Engineer: The target is a DUF3846 domain-containing protein, possibly just one domain of it. Its site combines many acidic side chains with a few hydrophobic patches, and the binder is an 86-residue minibinder.

Target sequence: MRSLSKQPGEGWKVTEIQNELEPLQRAVGGHLESVSLWADACVLCNEEGRIKGMPYNTTICGVSFVGPILIVGTAGEDFSDLTEQQEHALRAMGVVV

Starting binder: GNRIVERLELIGSFIDDDGIERIVTVLVYLDENDNILRHSVKVRRKGKLIEERVPVESLILNGKDTVDVRIKGYNVTAVLQEVERF

The two are predicted to dock like this:
């Protein structure tokens, strides 16, 4: 599954991740939290990131995130590839710098 | 003070009115005296990954082995899967 990945203090990277619970949990360092960006994309983060004292990462559309995060596409109840068009839109809007 | 020192992860399920199996994940956060400081209840369709956080109508922790939750009018018993200490 194509995604955008950001670590605290690092830039955004295009990365490939398995679209399964365990790989996604490992990528964020714990239980998943999904924050919708719009109808077809979301941010994945650690639900317990603040309790665990994870460092500040970035703010997206007024929402602050801590710890490692991903941006992925969504289709119904499934995560999906983040397309090049979605990535381009995120970069053009200044969400991904 | 009231510091979180323990998290319980409990898993249950129910069959909704459309016959769809829903997986319920309950996280319960405890202080050093086992008072519940925080909880999180999320529901997903079995075989799908996207979860929905749901309002909790009632929550009763039975020791640390099970939790009874009422959500969307369903009564669900979730069973302890994992404990994390902070």
């Amino acid at each position: 599954m194509r995604s955008l990945s950001k670590q605290p203090g690092e830039g955004w990277k295009v990365t490939e991740i398995q679209n399964e619970l365990e790989p996604l949990q490992r990528a964020v360092g714990g239980h998943l939290e999904s924050v919708s960006l719009w109808a077809d994309a979301c941010v994945l983060c650690n639900e317990e990131g603040r309790i665990k004292g994870m460092p500040y990462n970035t703010t997206i559309c007024g929402v602050s995130f801590v710890g490692p995060i991903l941006i992925v596409g969504t289709a119904g109840e499934d995560f999906s590839d983040l397309t090049e068009q979605q990535e381009h839109a995120l970069r053009a809007m200044g969400v991904v710098v | 003070g009231n510091r979180i020192v323990e998290r319980l992860e409990l898993i249950g399920s129910f069959i909704d009115d459309d016959g769809i199996e829903r997986i319920v994940t309950v996280l319960v956060y405890l202080d050093e005296n086992d008072n519940i400081l925080r909880h999180s209840v999320k529901v997903r369709r079995k075989g799908k990954l996207i979860e929905e956080r749901v309002p909790v109508e009632s929550l009763i922790l039975n020791g640390k082995d099970t939790v009874d939750v009422r959500i969307k009018g369903y009564n669900v018993t979730a069973v302890l899967q994992e404990v994390e200490r902070f």

Analyst: Every structure and binding outcome here is computed, with nothing measured. Each round is compared with the parent sequence, the best design up to that point.

Engineer: Round 1 makes three binder changes, R7->Y, K48->N and I50->N. What happens?

Analyst: The variant comes out far behind in the prediction. In strand 1, Y7 still touches target H31 and E48 but loses arginine's hydrogen bond and salt bridge to them. In the loop, N48 trades a salt bridge to target D78 for a hydrogen bond, while N50 leaves target T74 and bonds to the G76 backbone. The lost positive charges may matter, but the changes are not separated.

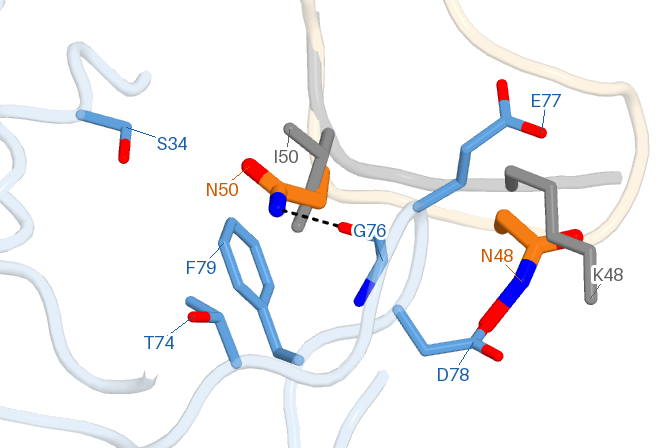
I50->N and K48->N near target T74 and G76 to F79, with old side chains gray, new ones orange and target residues blue. Dashes in these pictures mark polar contacts in a single prediction; only those that persist from model to model count as bonds in the text.

Engineer: What about K42->L, in strand 3?

Analyst: It is predicted to bind far more weakly. Lysine forms salt bridges with target E33 and E47 and a hydrogen bond to the L32 backbone. A leucine side chain can do neither, and its placement is uncertain.

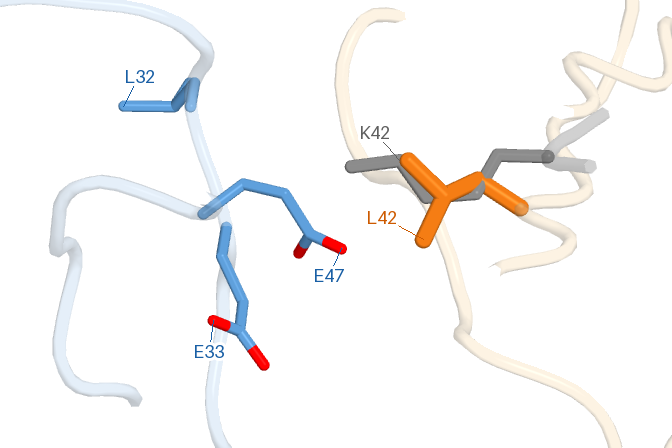
K42->L with target L32, E33 and E47.

Engineer: And R38->Y, on the same strand?

Analyst: This is expected to be a weaker binder. Arginine only grazes target E47 and I51, and tyrosine holds no consistent contact, so the contacts explain little.

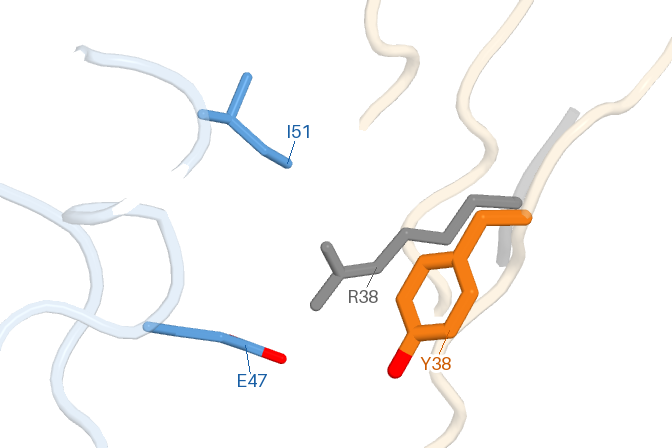
R38->Y with target E47 and I51.

Engineer: Round 4 tries K42->H.

Analyst: It falls far behind in the prediction. Histidine hydrogen-bonds to target E47, but both salt bridges and the bond to the target backbone disappear. Together with the leucine result, this suggests the position needs lysine's reach and charge.

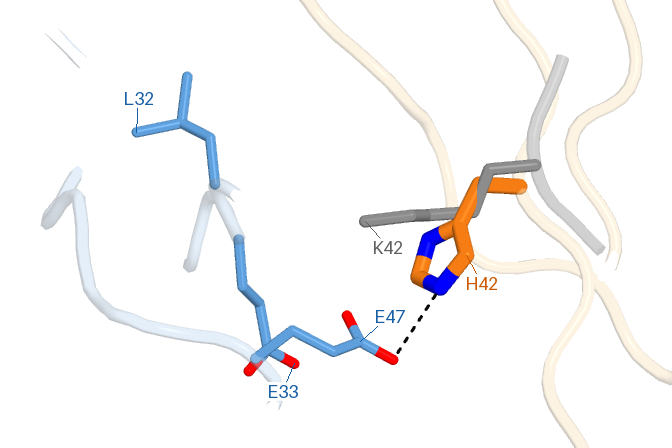
K42->H with target L32, E33 and E47.

Engineer: How does E52->T fare?

Analyst: It comes out about level in the prediction, and the parent sequence stays. Neither side chain at this loop position keeps contact with the target.

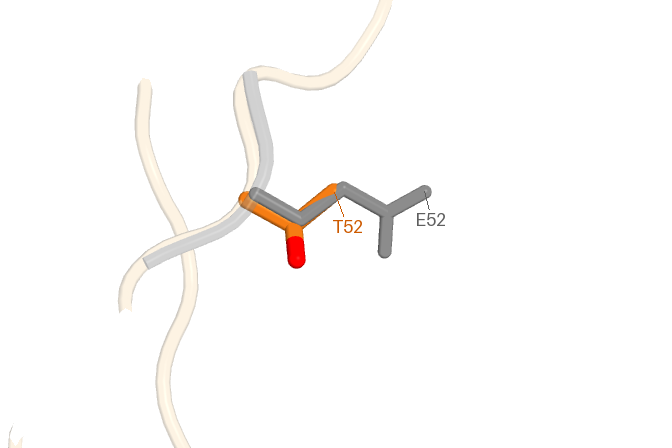
E52->T, with no target residue near enough to draw.

Engineer: What does R7->E do?

Analyst: Predicted binding is much weaker. A hydrogen bond to target H31 remains, but the salt bridge with target E48 becomes a meeting of two negative charges, which probably repel.

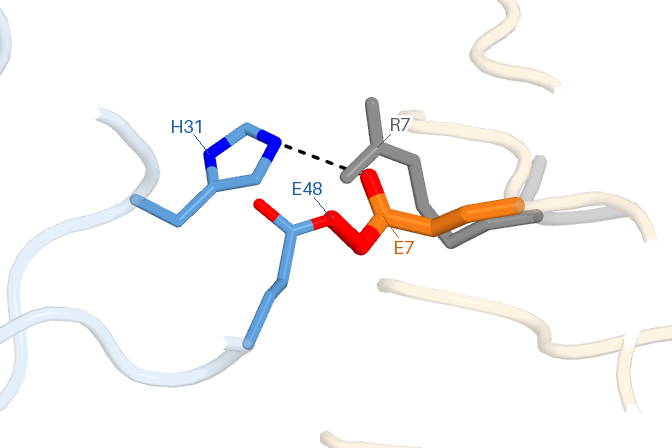
R7->E with target H31 and E48.

Engineer: Round 7 combines R22->A, I50->T and R53->I.

Analyst: The result is expected to be a far weaker binder. In the parent sequence, R22 in strand 2 pairs with target E77, R53 in the loop pairs with target E33 and E47, and I50 rests against target T74 and E77 to F79. None of the replacements can be placed reliably, and no single change can take the blame.

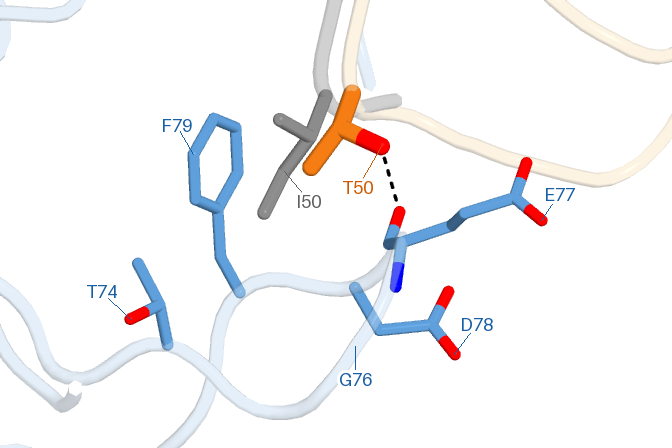
I50->T with target T74 and G76 to F79.

Engineer: And K48->S alone?

Analyst: That comes out far behind in the prediction. Serine touches target E77 and bonds to its backbone, but gives up lysine's packing and salt bridge with target D78. A short, neutral side chain seems a poor substitute for that charge pair.

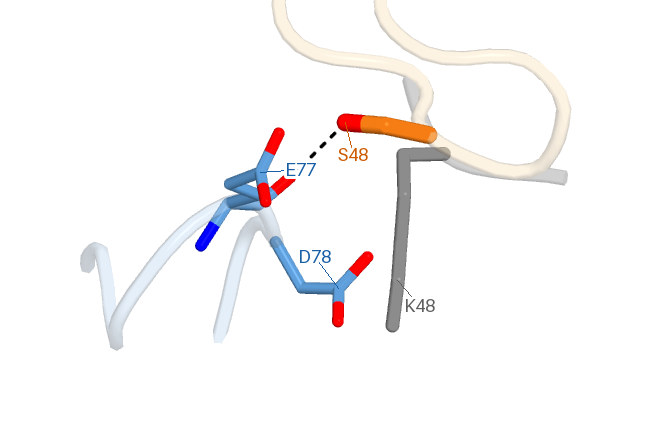
K48->S with target E77 and D78.

Engineer: Next door in the loop, what about L49->F?

Analyst: It is predicted to bind much more weakly. Leucine lies against target E20, L21 and F79, and phenylalanine reaches N19 and L24 as well. Although it touches more of the target, the ring may be too bulky for the loop to settle.

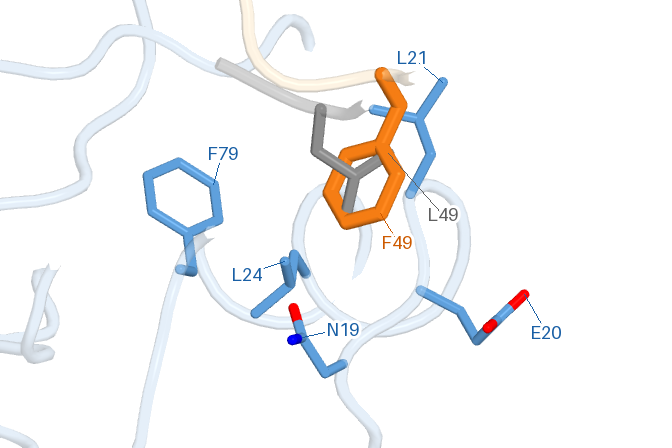
L49->F with target N19, E20, L21, L24 and F79.

Engineer: Round 10 is S40->H, in strand 3.

Analyst: A weaker binder is expected. Histidine keeps serine's hydrogen bond to target E47 and adds packing there. However, binder R7 loses its bond to target H31 and sits near the positive target K52, so the larger residue may shift the interface.

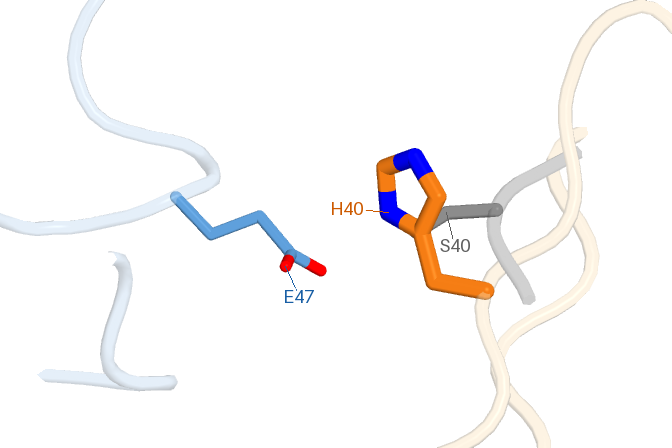
S40->H with target E47.

Engineer: What happens with L49->V?

Analyst: It comes out ahead in the prediction and becomes the parent sequence. Valine keeps the hydrophobic contacts with target L21 and F79, and binder R44 now reaches L21 too, although binder R7 again approaches target K52. A smaller side chain may let the loop seat better.

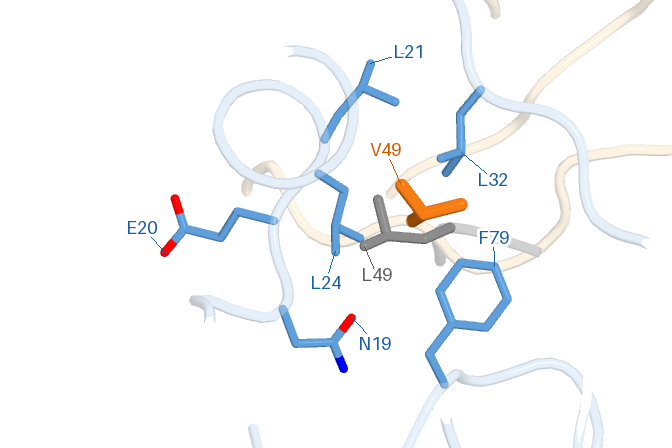
L49->V with target N19, E20, L21, L24, L32 and F79.

Engineer: Round 12 brings I50->R, V83->I and F86->I.

Analyst: This set is predicted to bind more tightly, and all three changes carry forward. In the current parent sequence, I50 only brushes target E77 and D78. Arginine stretches along target T74, E77, D78 and F79 and hydrogen-bonds to the G76 backbone, while binder R22 and R45 gain contacts with target E77. Position 83, in strand 6, has no lasting contact either way, and the terminal I86 keeps target I51 but loses K52. Arginine is a plausible contributor, though this round does not isolate it.

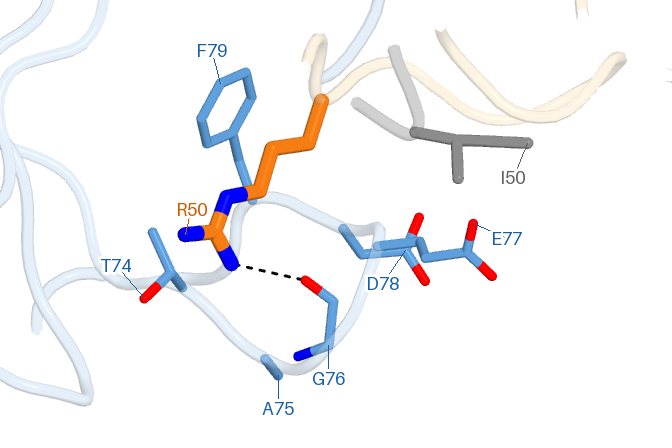
I50->R with target T74 to F79.

Engineer: How about R53->K?

Analyst: Predicted binding is about unchanged, so R53 stays. Lysine retains the salt bridge to target E47 and drops the one to E33, which suggests that the latter is dispensable here.

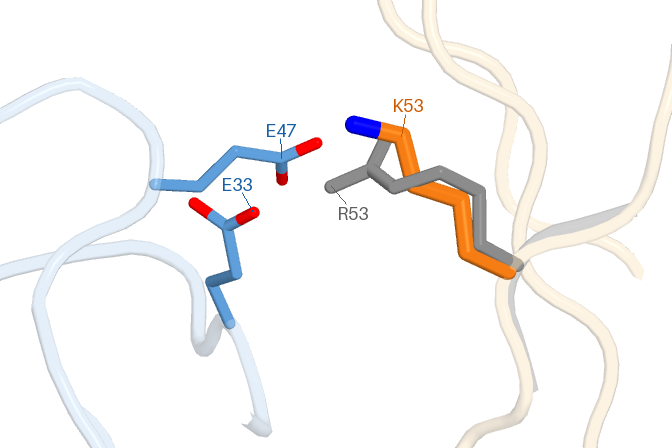
R53->K with target E33 and E47.

Engineer: Round 14 groups E9->I, V49->L and R53->G.

Analyst: Together they land far behind in the prediction. Position 9, in strand 1, still touches target H31, and position 49 still meets target E20, L21 and F79. Glycine loses the salt bridges to target E33 and E47. Elsewhere, binder K42 loses its bond to target L32, and binder R38 and R44 lose their packing. Both the missing charge and the bulkier leucine could contribute.

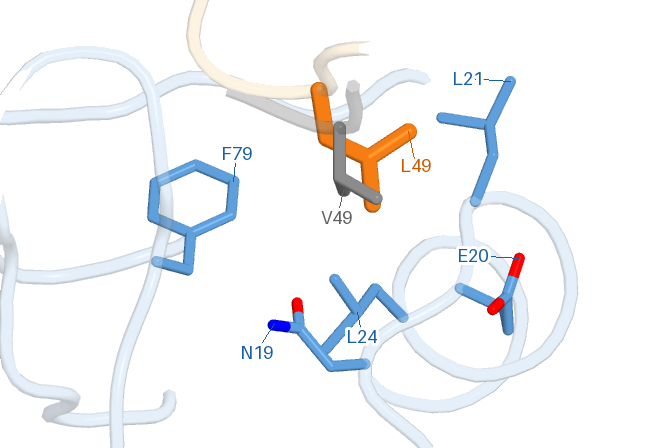
V49->L with target N19, E20, L21, L24 and F79.

Engineer: What does R50->S do?

Analyst: It is expected to give a weaker binder. Serine touches target D78 and F79 but loses T74, E77 and the bond to G76. This single change supports a role for arginine, probably through its length and hydrogen bonding along an acidic stretch.

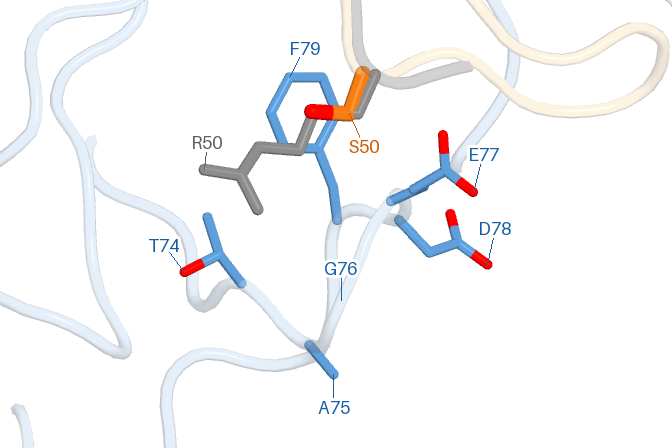
R50->S with target T74 to F79.

Engineer: And V49->A?

Analyst: The variant is predicted to bind more tightly and takes over as the parent sequence. Alanine touches target E20, L21 and F79, as valine does in the preceding design, while binder R38 and R45 lose some packing. Those contacts do not explain the gain, but the trend from phenylalanine through leucine and valine to alanine suggests that space is limited.

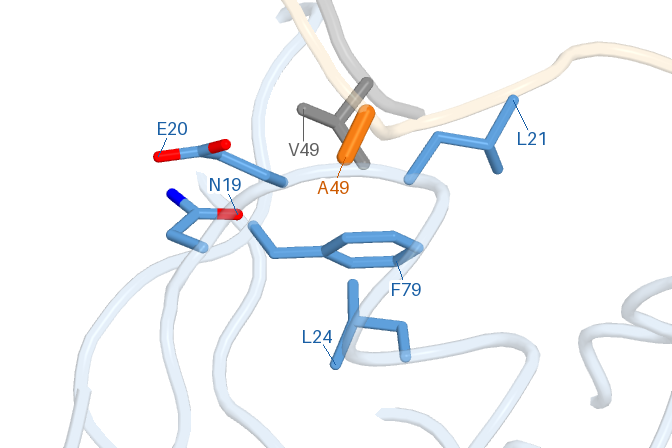
V49->A with target N19, E20, L21, L24 and F79.

Engineer: Round 17 tries K48->R.

Analyst: The two roughly tie in the prediction, and K48 stays. Arginine preserves the packing and salt bridge with target D78, though binder R45 loses its bridge to target E77. Either long, positive side chain seems to serve.

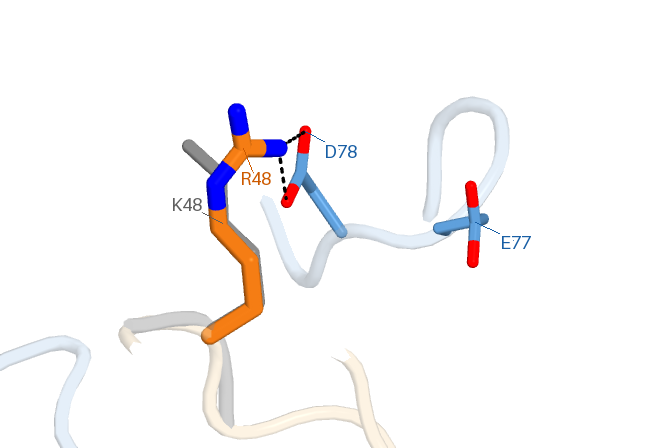
K48->R with target E77 and D78.

Engineer: What about Y29->L, A49->L and E84->R together?

Analyst: That design is expected to be a much weaker binder. In strand 2, Y29 hydrogen-bonds to target E48 and lies against E48 and I51, whereas leucine hardly reaches them. L49 adds bulk against the same target residues as alanine. In strand 6, R84 swaps the charge relationships, pairing with target E48 but facing a like charge in target K52, the former salt-bridge partner. The leucine at 49 fits the size trend, but the effects cannot be separated.

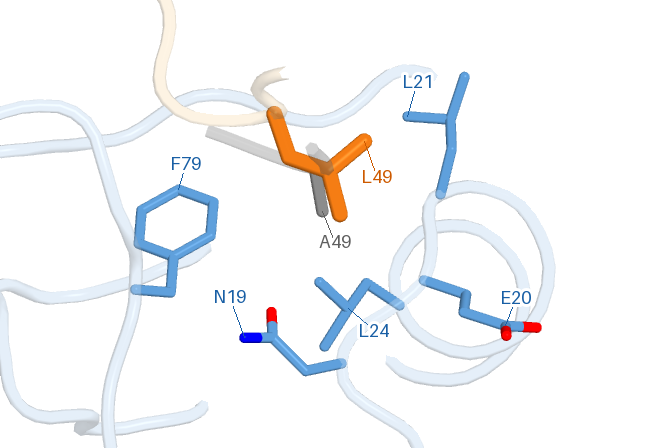
A49->L with target N19, E20, L21, L24 and F79.

Engineer: Which design is best overall?

Analyst: The one from round 16, which differs from the start by L49->A, I50->R, V83->I and F86->I. It comes out far ahead of the start in the prediction, with a confidently modelled interface.

Final binder: GNRIVERLELIGSFIDDDGIERIVTVLVYLDENDNILRHSVKVRRKGKAREERVPVESLILNGKDTVDVRIKGYNVTAVLQEIERI

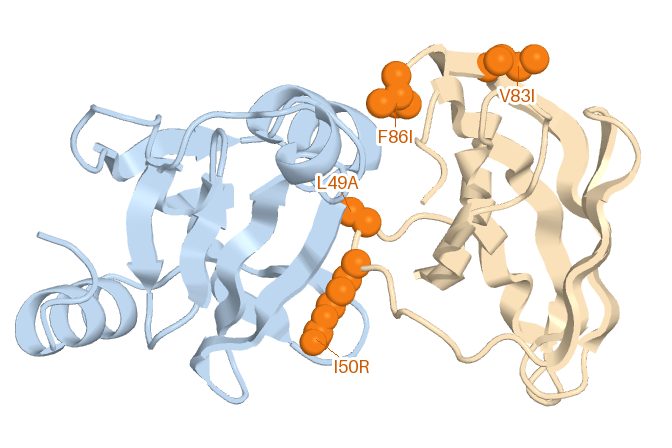
The whole final complex, with the target pale blue, the binder pale orange and side chains that differ from the start as orange spheres.

Engineer: So what does this target want from a binder?

Analyst: The predictions favor long, positive side chains facing its acidic residues: binder R7 at target E48, binder K42 at target E47 and the L32 backbone, and lysine or arginine at binder positions 48 and 53, for target D78 and E47 respectively. In the binder loop, they favor a small alanine at 49 against target L21 and F79, followed by an arginine at 50 that reaches the target G76 backbone.

They also prefer serine to histidine at binder position 40, and arginine to tyrosine at 38. Binder R22 pairs with target E77, and binder Y29 meets target E48 and I51, though neither is changed alone. The things to avoid are an acid at binder position 7, shorter or neutral side chains at 42 and 48, serine at 50, and bulk at 49, even when it adds contacts.